Designing a minibinder against a cyanobacterial NUDIX protein

A lone tryptophan marks our site on the target, a NUDIX domain-containing protein from Cyanobacteriota. It sits just past a strand that pairs with the sixth strand of our 92-residue binder, beside a target helix bearing acidic and hydrophobic side chains. All structures and outcomes here are computed predictions, unverified by measurement.

Target sequence: MNYPVSERVGAFIIRKNVKSLYELLLFEHPDCEESPIQIPGGGIESGESIEAALNREIHEESGLTNLKIIRKLGIADICWLDTKITNRRHCFLLEASFITRDRWEHIVHGDGIDAGFRFSYFWHRPAIDFTLPDEFRVFMTPHHIPELYNSVS

Starting binder: MRRKIKKEDVEIVKEEEYFLFKLKSSGKTFKAIKDKDNPKVLYRDPKQAVIVSPDGSIVKVKFDEGVDDEEFEELYEEGKDLLEILKELLEE

The two are predicted to dock like this:
Amino acid sequence: MNYPVSERVGAFIIRKNVKSLYELLLFEHPDCEESPIQIPGGGIESGESIEAALNREIHEESGLTNLKIIRKLGIADICWLDTKITNRRHCFLLEASFITRDRWEHIVHGDGIDAGFRFSYFWHRPAIDFTLPDEFRVFMTPHHIPELYNSVS
Amino acid sequence: MRRKIKKEDVEIVKEEEYFLFKLKSSGKTFKAIKDKDNPKVLYRDPKQAVIVSPDGSIVKVKFDEGVDDEEFEELYEEGKDLLEILKELLEE
């Protein structure tokens, strides 16, 4: 497909909880209930590397810094047949086991379109993989993120 | 030359919650979700996934950077054709 591409990043952030089970960091929009549950991420700016965009978006949207990238999970494109635009998301798995806080709210920083919105963060243990939009949910398998599905690590 | 996939090009296996669509020419198998409100066609192998949805959105995922872009595009076009076949079957 030769449509214009909007380059983006996505952060699958995991931690071991006190029971040594991995959890995924998710957020919801307390001021806009029709918005889906999501992971941190957003657009790559002109001249910005993918890794720089990843770290910047995590900081702006969650306040977290200095997370270690475990691996790249893949590239998720979402295309609308009628608009002919591709949103291309480079998705990464990151470690945050040093984070012990279970819930927090963060006011999005920076000057992007999300600036000033309130994101409410929580940790999720996968039991059913319907909590995310399709472009994220495809990564939620024991094959692609075994850490989240292994009860004996 | 693009040719639209027709029902005769597909071996259809009926399951309780989905159809399996096997393309006769390539042997590729897609899962077609039996949900009248939200029919979807899914292709998945270890390196890639494609989801075609009724709202016209297409999710294409490369898990491996070595995925051939031409093959990836072909899966997406095949998924679109198969969604039309799925919609016809759900009306029957």

Each candidate makes substitutions in the best design so far and is compared with it.

Q: Could P46Q, G56L and F63R cost the binder some of its grip?

A: Yes, the predicted grip loosens greatly, and no reliable bound arrangement emerges. Binder F63 had rested against target F139 and H144, G56 had shared a backbone hydrogen bond with target L81, and P46 had grazed the target. Any of the three could be responsible.

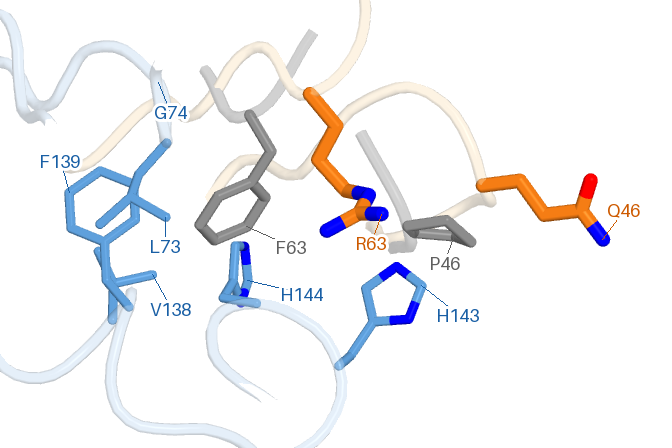
Binder F63R and P46Q near target F139, H143 and H144, with old side chains gray, new ones orange and target residues blue. In every panel, a dashed line is a polar contact in that particular model; the discussion ignores those that don't recur across predictions.

Q: Before I order V61F, K62M and E73V, do they hurt binding?

A: Yes, predicted binding suffers, and the binder's placement becomes uncertain. Its V61 had nestled against target A76, V138 and F139, where phenylalanine may be too bulky, though that substitution is not isolated.

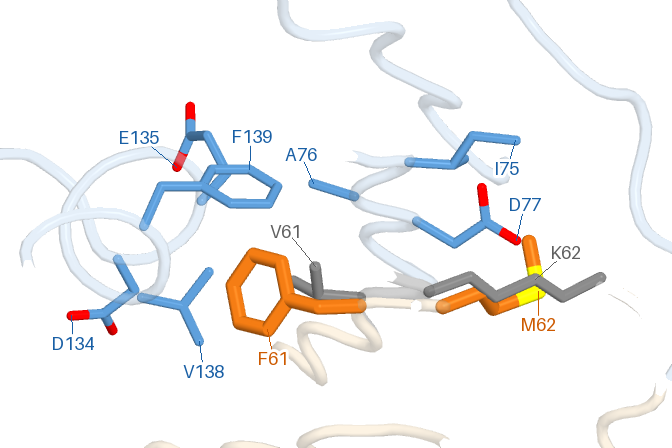
Binder V61F and K62M near target I75, A76, V138 and F139.

Q: Does F63I leave binding intact?

A: No, it impairs predicted binding, leaving no dependable complex. Isoleucine is still hydrophobic, so target F139 and H144 probably favor the reach or flat face of the ring.

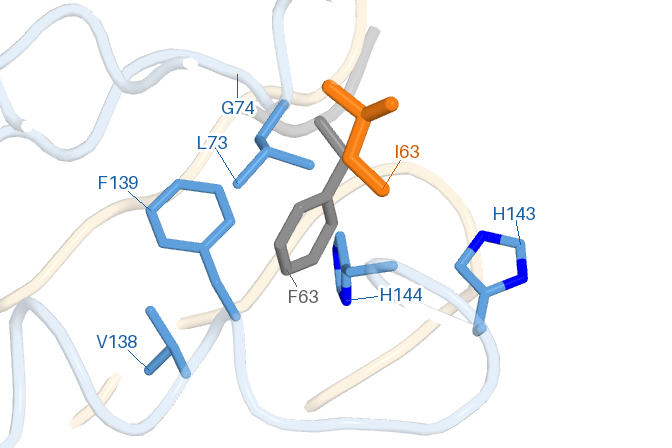
Binder F63I near target F139 and H144.

Q: Should a candidate with S53R and I58V keep, gain or lose binding?

A: It is predicted to gain, and both carry forward. On the binder's fifth strand, S53 only brushed target D134, whereas arginine forms a salt bridge, a plausible source of the gain. Binder V58 keeps the backbone bond to target C79, and its packing shifts from target L81 to C79.

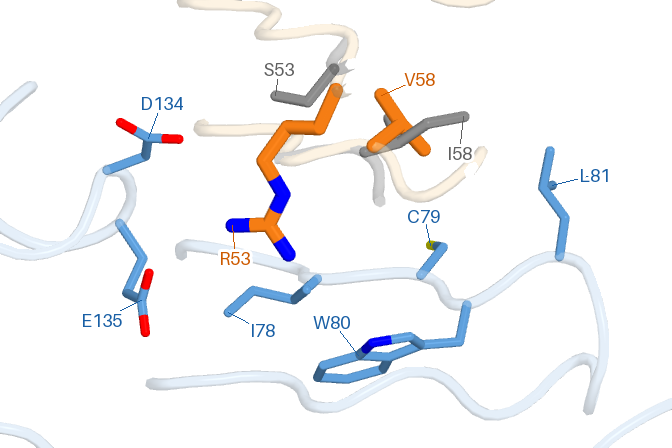
Binder I58V and S53R near target C79, L81 and D134.

Q: Does binding survive V61Y intact?

A: No, predicted binding weakens sharply, with no convincing fit. Tyrosine probably overfills the space valine occupies against target A76, V138 and F139.

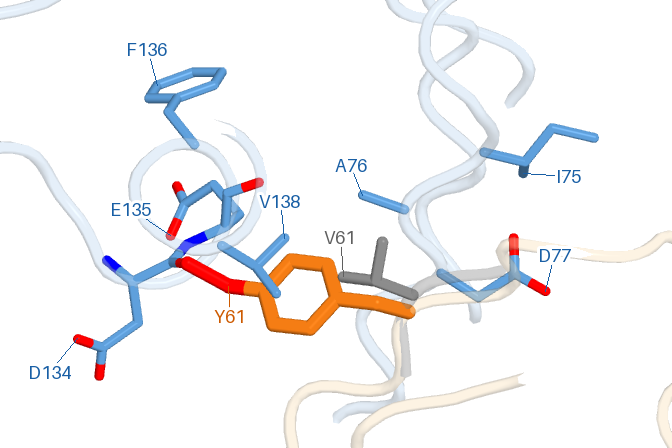
Binder V61Y near target A76 and V138.

Q: Could I51N loosen the binder's grip?

A: Yes, the modelled grip loosens greatly. Isoleucine on the fifth strand lay against target D134 and V138, which asparagine hardly reaches. A polar amide seems a poor replacement for that hydrocarbon surface.

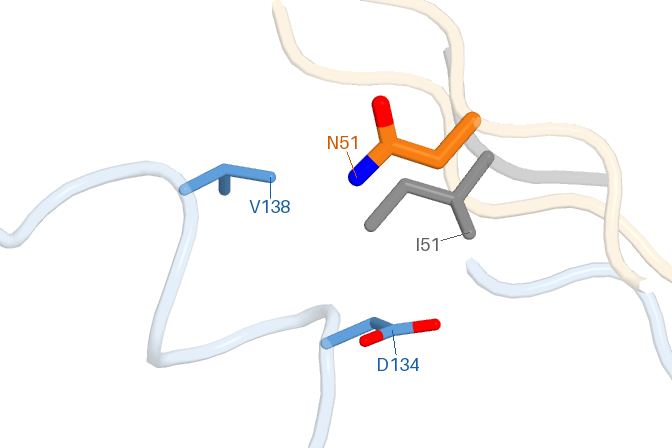
Binder I51N near target D134 and V138.

Q: Before K7R, R44Q and I51V go on the order sheet, do they hurt binding?

A: No, they are predicted to help, and all carry forward. Binder Q44 preserves the hydrogen bond to target V138's backbone, and V51 still meets target D134, though both positions give up packing against V138. Binder P46 now leans on target H143, while loop position 7 remains without lasting contact. These contacts do not clearly explain the gain.

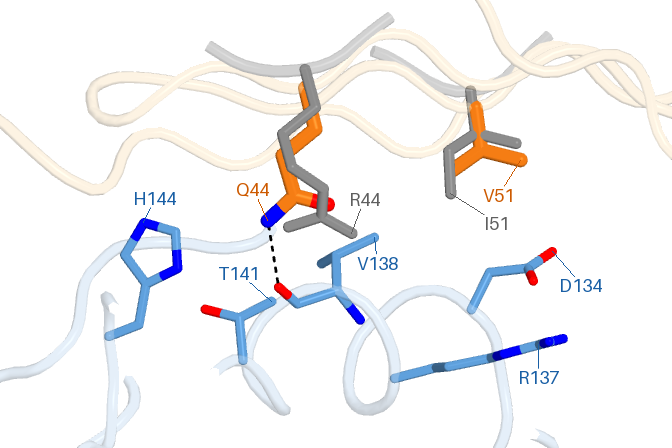
Binder R44Q and I51V near target D134 and V138.

Q: Do A49I, V58F and V61F leave binding intact?

A: No, they severely impair predicted binding, and the binder cannot be placed reliably. Its A49 and V61 both touched target V138, while V58 paired with target C79. All three side chains grow, suggesting crowding.

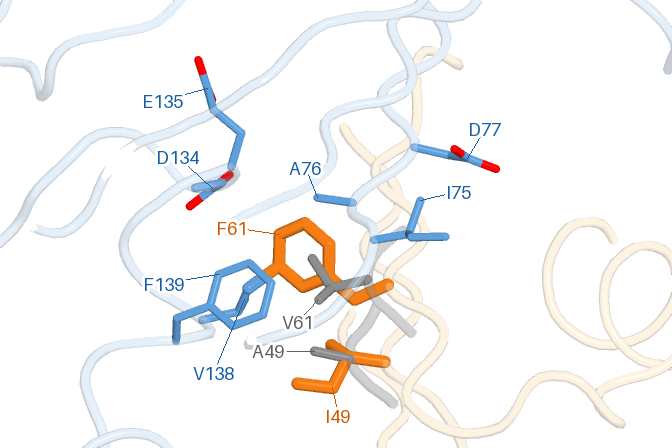
Binder V61F and A49I near target A76, V138 and F139.

Q: Would you expect K40Y with F63V to keep, gain or lose binding?

A: A large loss is predicted. On the binder's fourth strand, Y40 trades lysine's salt bridge with target D134 for a hydrogen bond and packing with target R137. Binder V63 reaches target H144 but loses V138 and F139. Either change could matter.

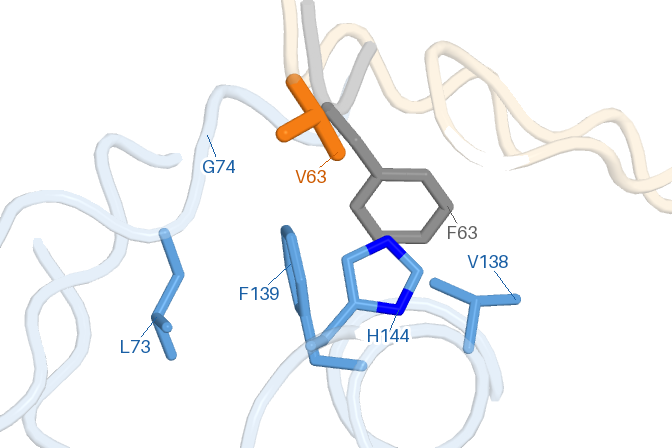
Binder F63V near target V138, F139 and H144.

Q: Does binding survive K62T intact?

A: Yes, predicted binding improves, and T62 carries forward. The backbone bond to target I75 persists, while F72 and Y76 on the binder's helix gain contact with target T83. Threonine favors strands, so it may steady the pairing.

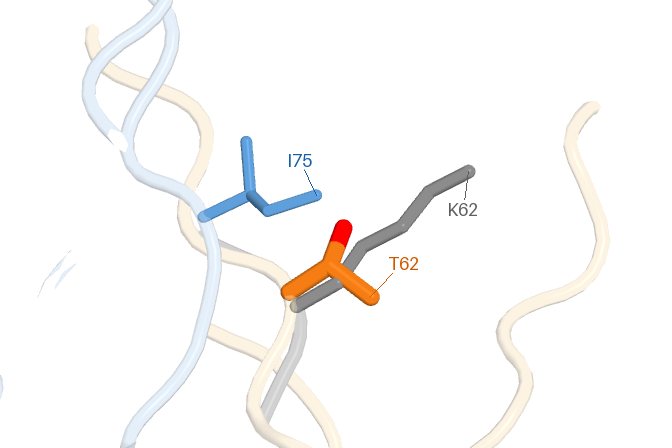
Binder K62T beside target I75.

Q: Could S57H, V58E and T62Y cost the binder some grip?

A: Yes, the predicted grip is far looser. These positions keep their contacts with target W80, C79 and I75, respectively, but binder V59 leaves target D134 and the binder's helix leaves target T83. The cause remains unclear.

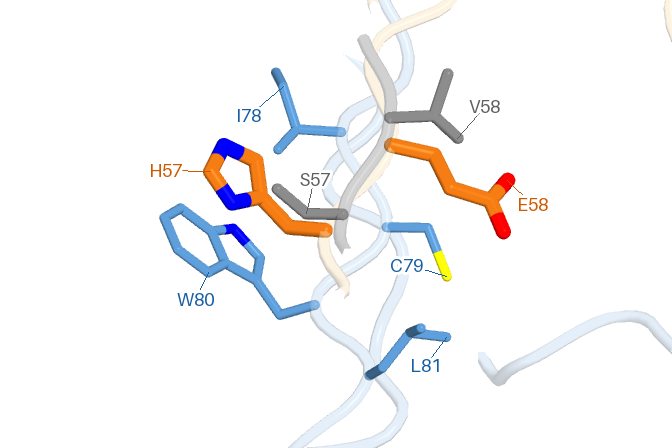
Binder V58E and S57H near target C79 and W80.

Q: Before I order R53N, V58Y and T62W, do they hurt binding?

A: No, they are essentially neutral in prediction, and are not adopted. Binder position 53 loses its salt bridge, but Y58 lies against target M1 and C79, and W62 covers target I75, D77 and R88. Added packing may offset the loss.

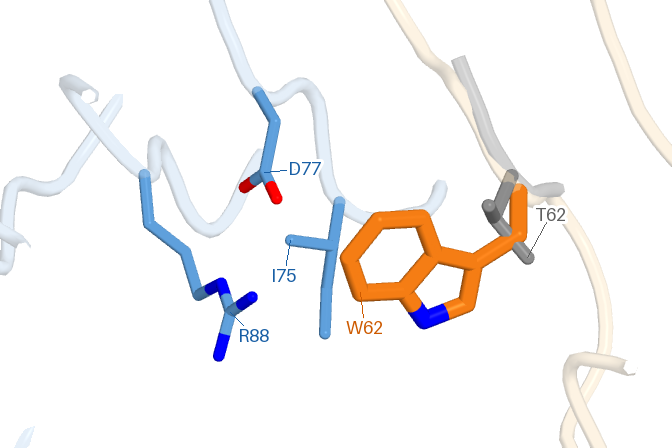
Binder T62W near target I75, D77 and R88.

Q: Do K40A, T62I and E73V leave binding intact?

A: No, they impair modelled binding. Binder I62 keeps the backbone bond to target I75, and E73 had only skimmed target T83. Losing K40's salt bridge to target D134 is a likely cause, although binder R53 gains one with target E135.

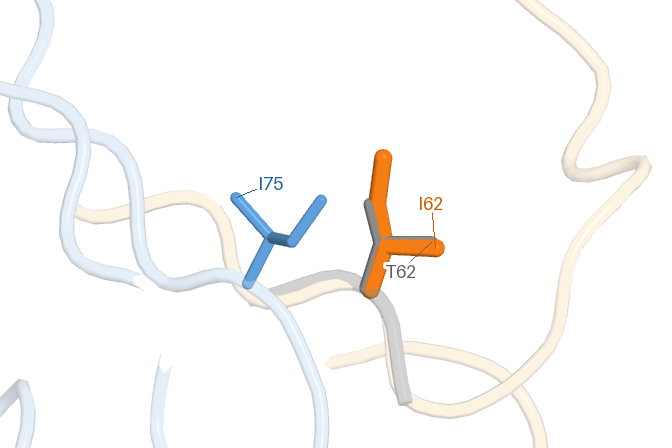
Binder T62I beside target I75.

Q: Is a candidate with Q44S and F63D expected to keep, gain or lose binding?

A: It is expected to lose heavily. Serine drops the hydrogen bond to target V138, and aspartate abandons target F139 and H144. A short, charged side chain probably suits this largely hydrophobic patch poorly.

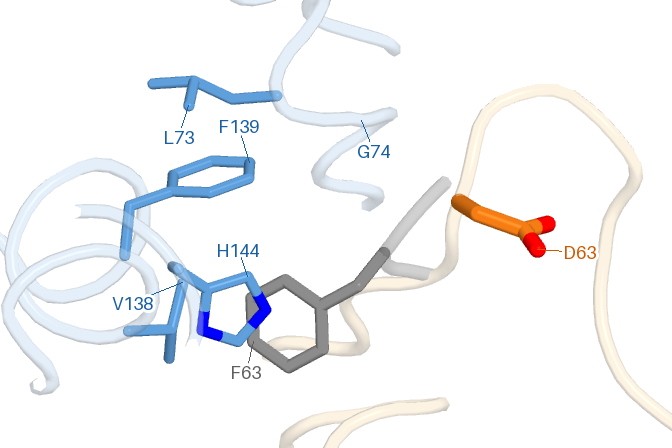
Binder F63D near target G74, F139 and H144.

Q: Does binding survive R53H and V61M intact?

A: No, predicted binding weakens greatly. Histidine replaces the salt bridge to target D134 with a hydrogen bond, and the binder's helix loses target T83. Methionine keeps valine's partners but may strain the fit. Neither substitution is tested alone.

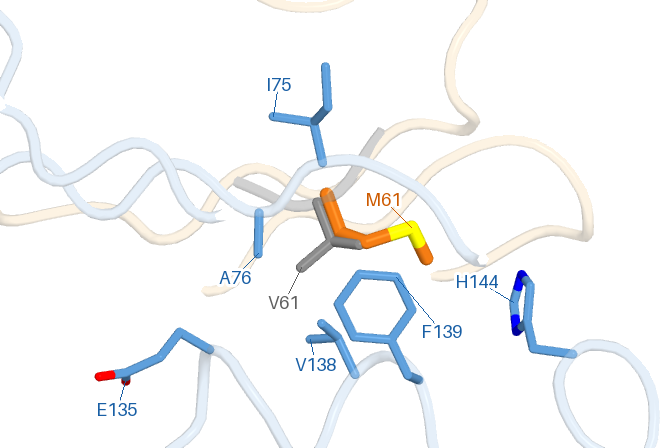
Binder V61M near target A76, V138 and F139.

Q: Could K40Y, D55W and Y76V cost the binder some grip?

A: Yes, the computed grip loosens greatly. Binder Y40 again exchanges target D134 for R137, neither loop residue W55 nor helix residue V76 holds a contact, and the packing against target T83 disappears. Both the lost charge pair and the lost packing may contribute.

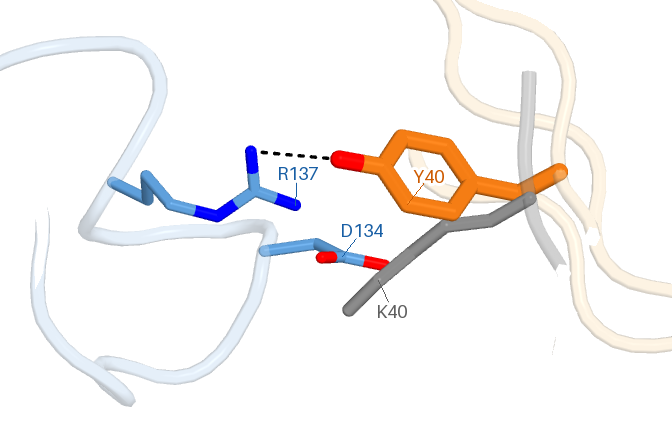
Binder K40Y near target D134 and R137.

Q: Does F63P leave binding intact?

A: No, it severely impairs predicted binding. Proline gains a backbone hydrogen bond with target G74, which apparently cannot replace the ring's packing against target F139 and H144.

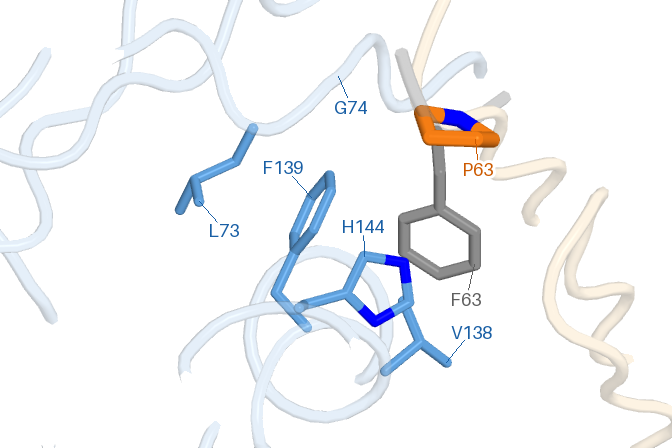
Binder F63P near target G74, F139 and H144.

The best design overall combines K7R, R44Q, I51V, S53R, I58V and K62T. It is predicted to bind far better than the start, with a confidently modelled interface.

Final binder: MRRKIKREDVEIVKEEEYFLFKLKSSGKTFKAIKDKDNPKVLYQDPKQAVVVRPDGSVVKVTFDEGVDDEEFEELYEEGKDLLEILKELLEE

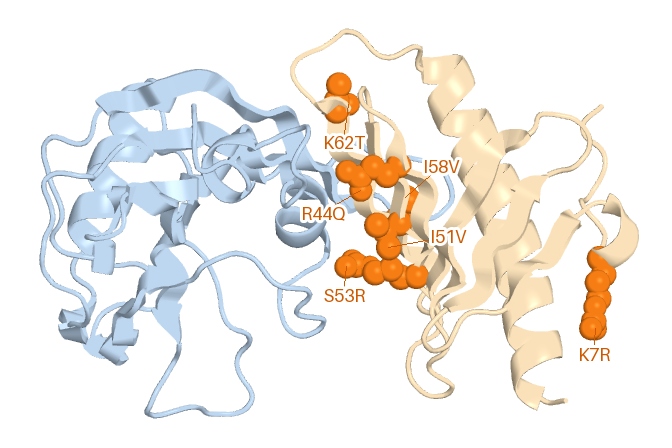
The final complex, with the target pale blue, the binder pale orange and side chains that differ from the start as orange spheres.

What does this target want? The predictions favor a binder strand whose positions 58, 60 and 62 pair with target C79, D77 and I75, with threonine preferred over lysine at 62. Alongside, they favor a compact valine at binder position 61 against target A76, V138 and F139, and phenylalanine at 63 against target F139 and H144. Around target D134, they favor positive side chains at binder positions 40 and 53 and a hydrophobic one at 51, although the evidence for those charges comes only from combined substitutions.

The predictions argue against bulk at binder position 61, a polar amide at 51, removing the lysine at 40, and trading the ring at 63 for a smaller or charged side chain.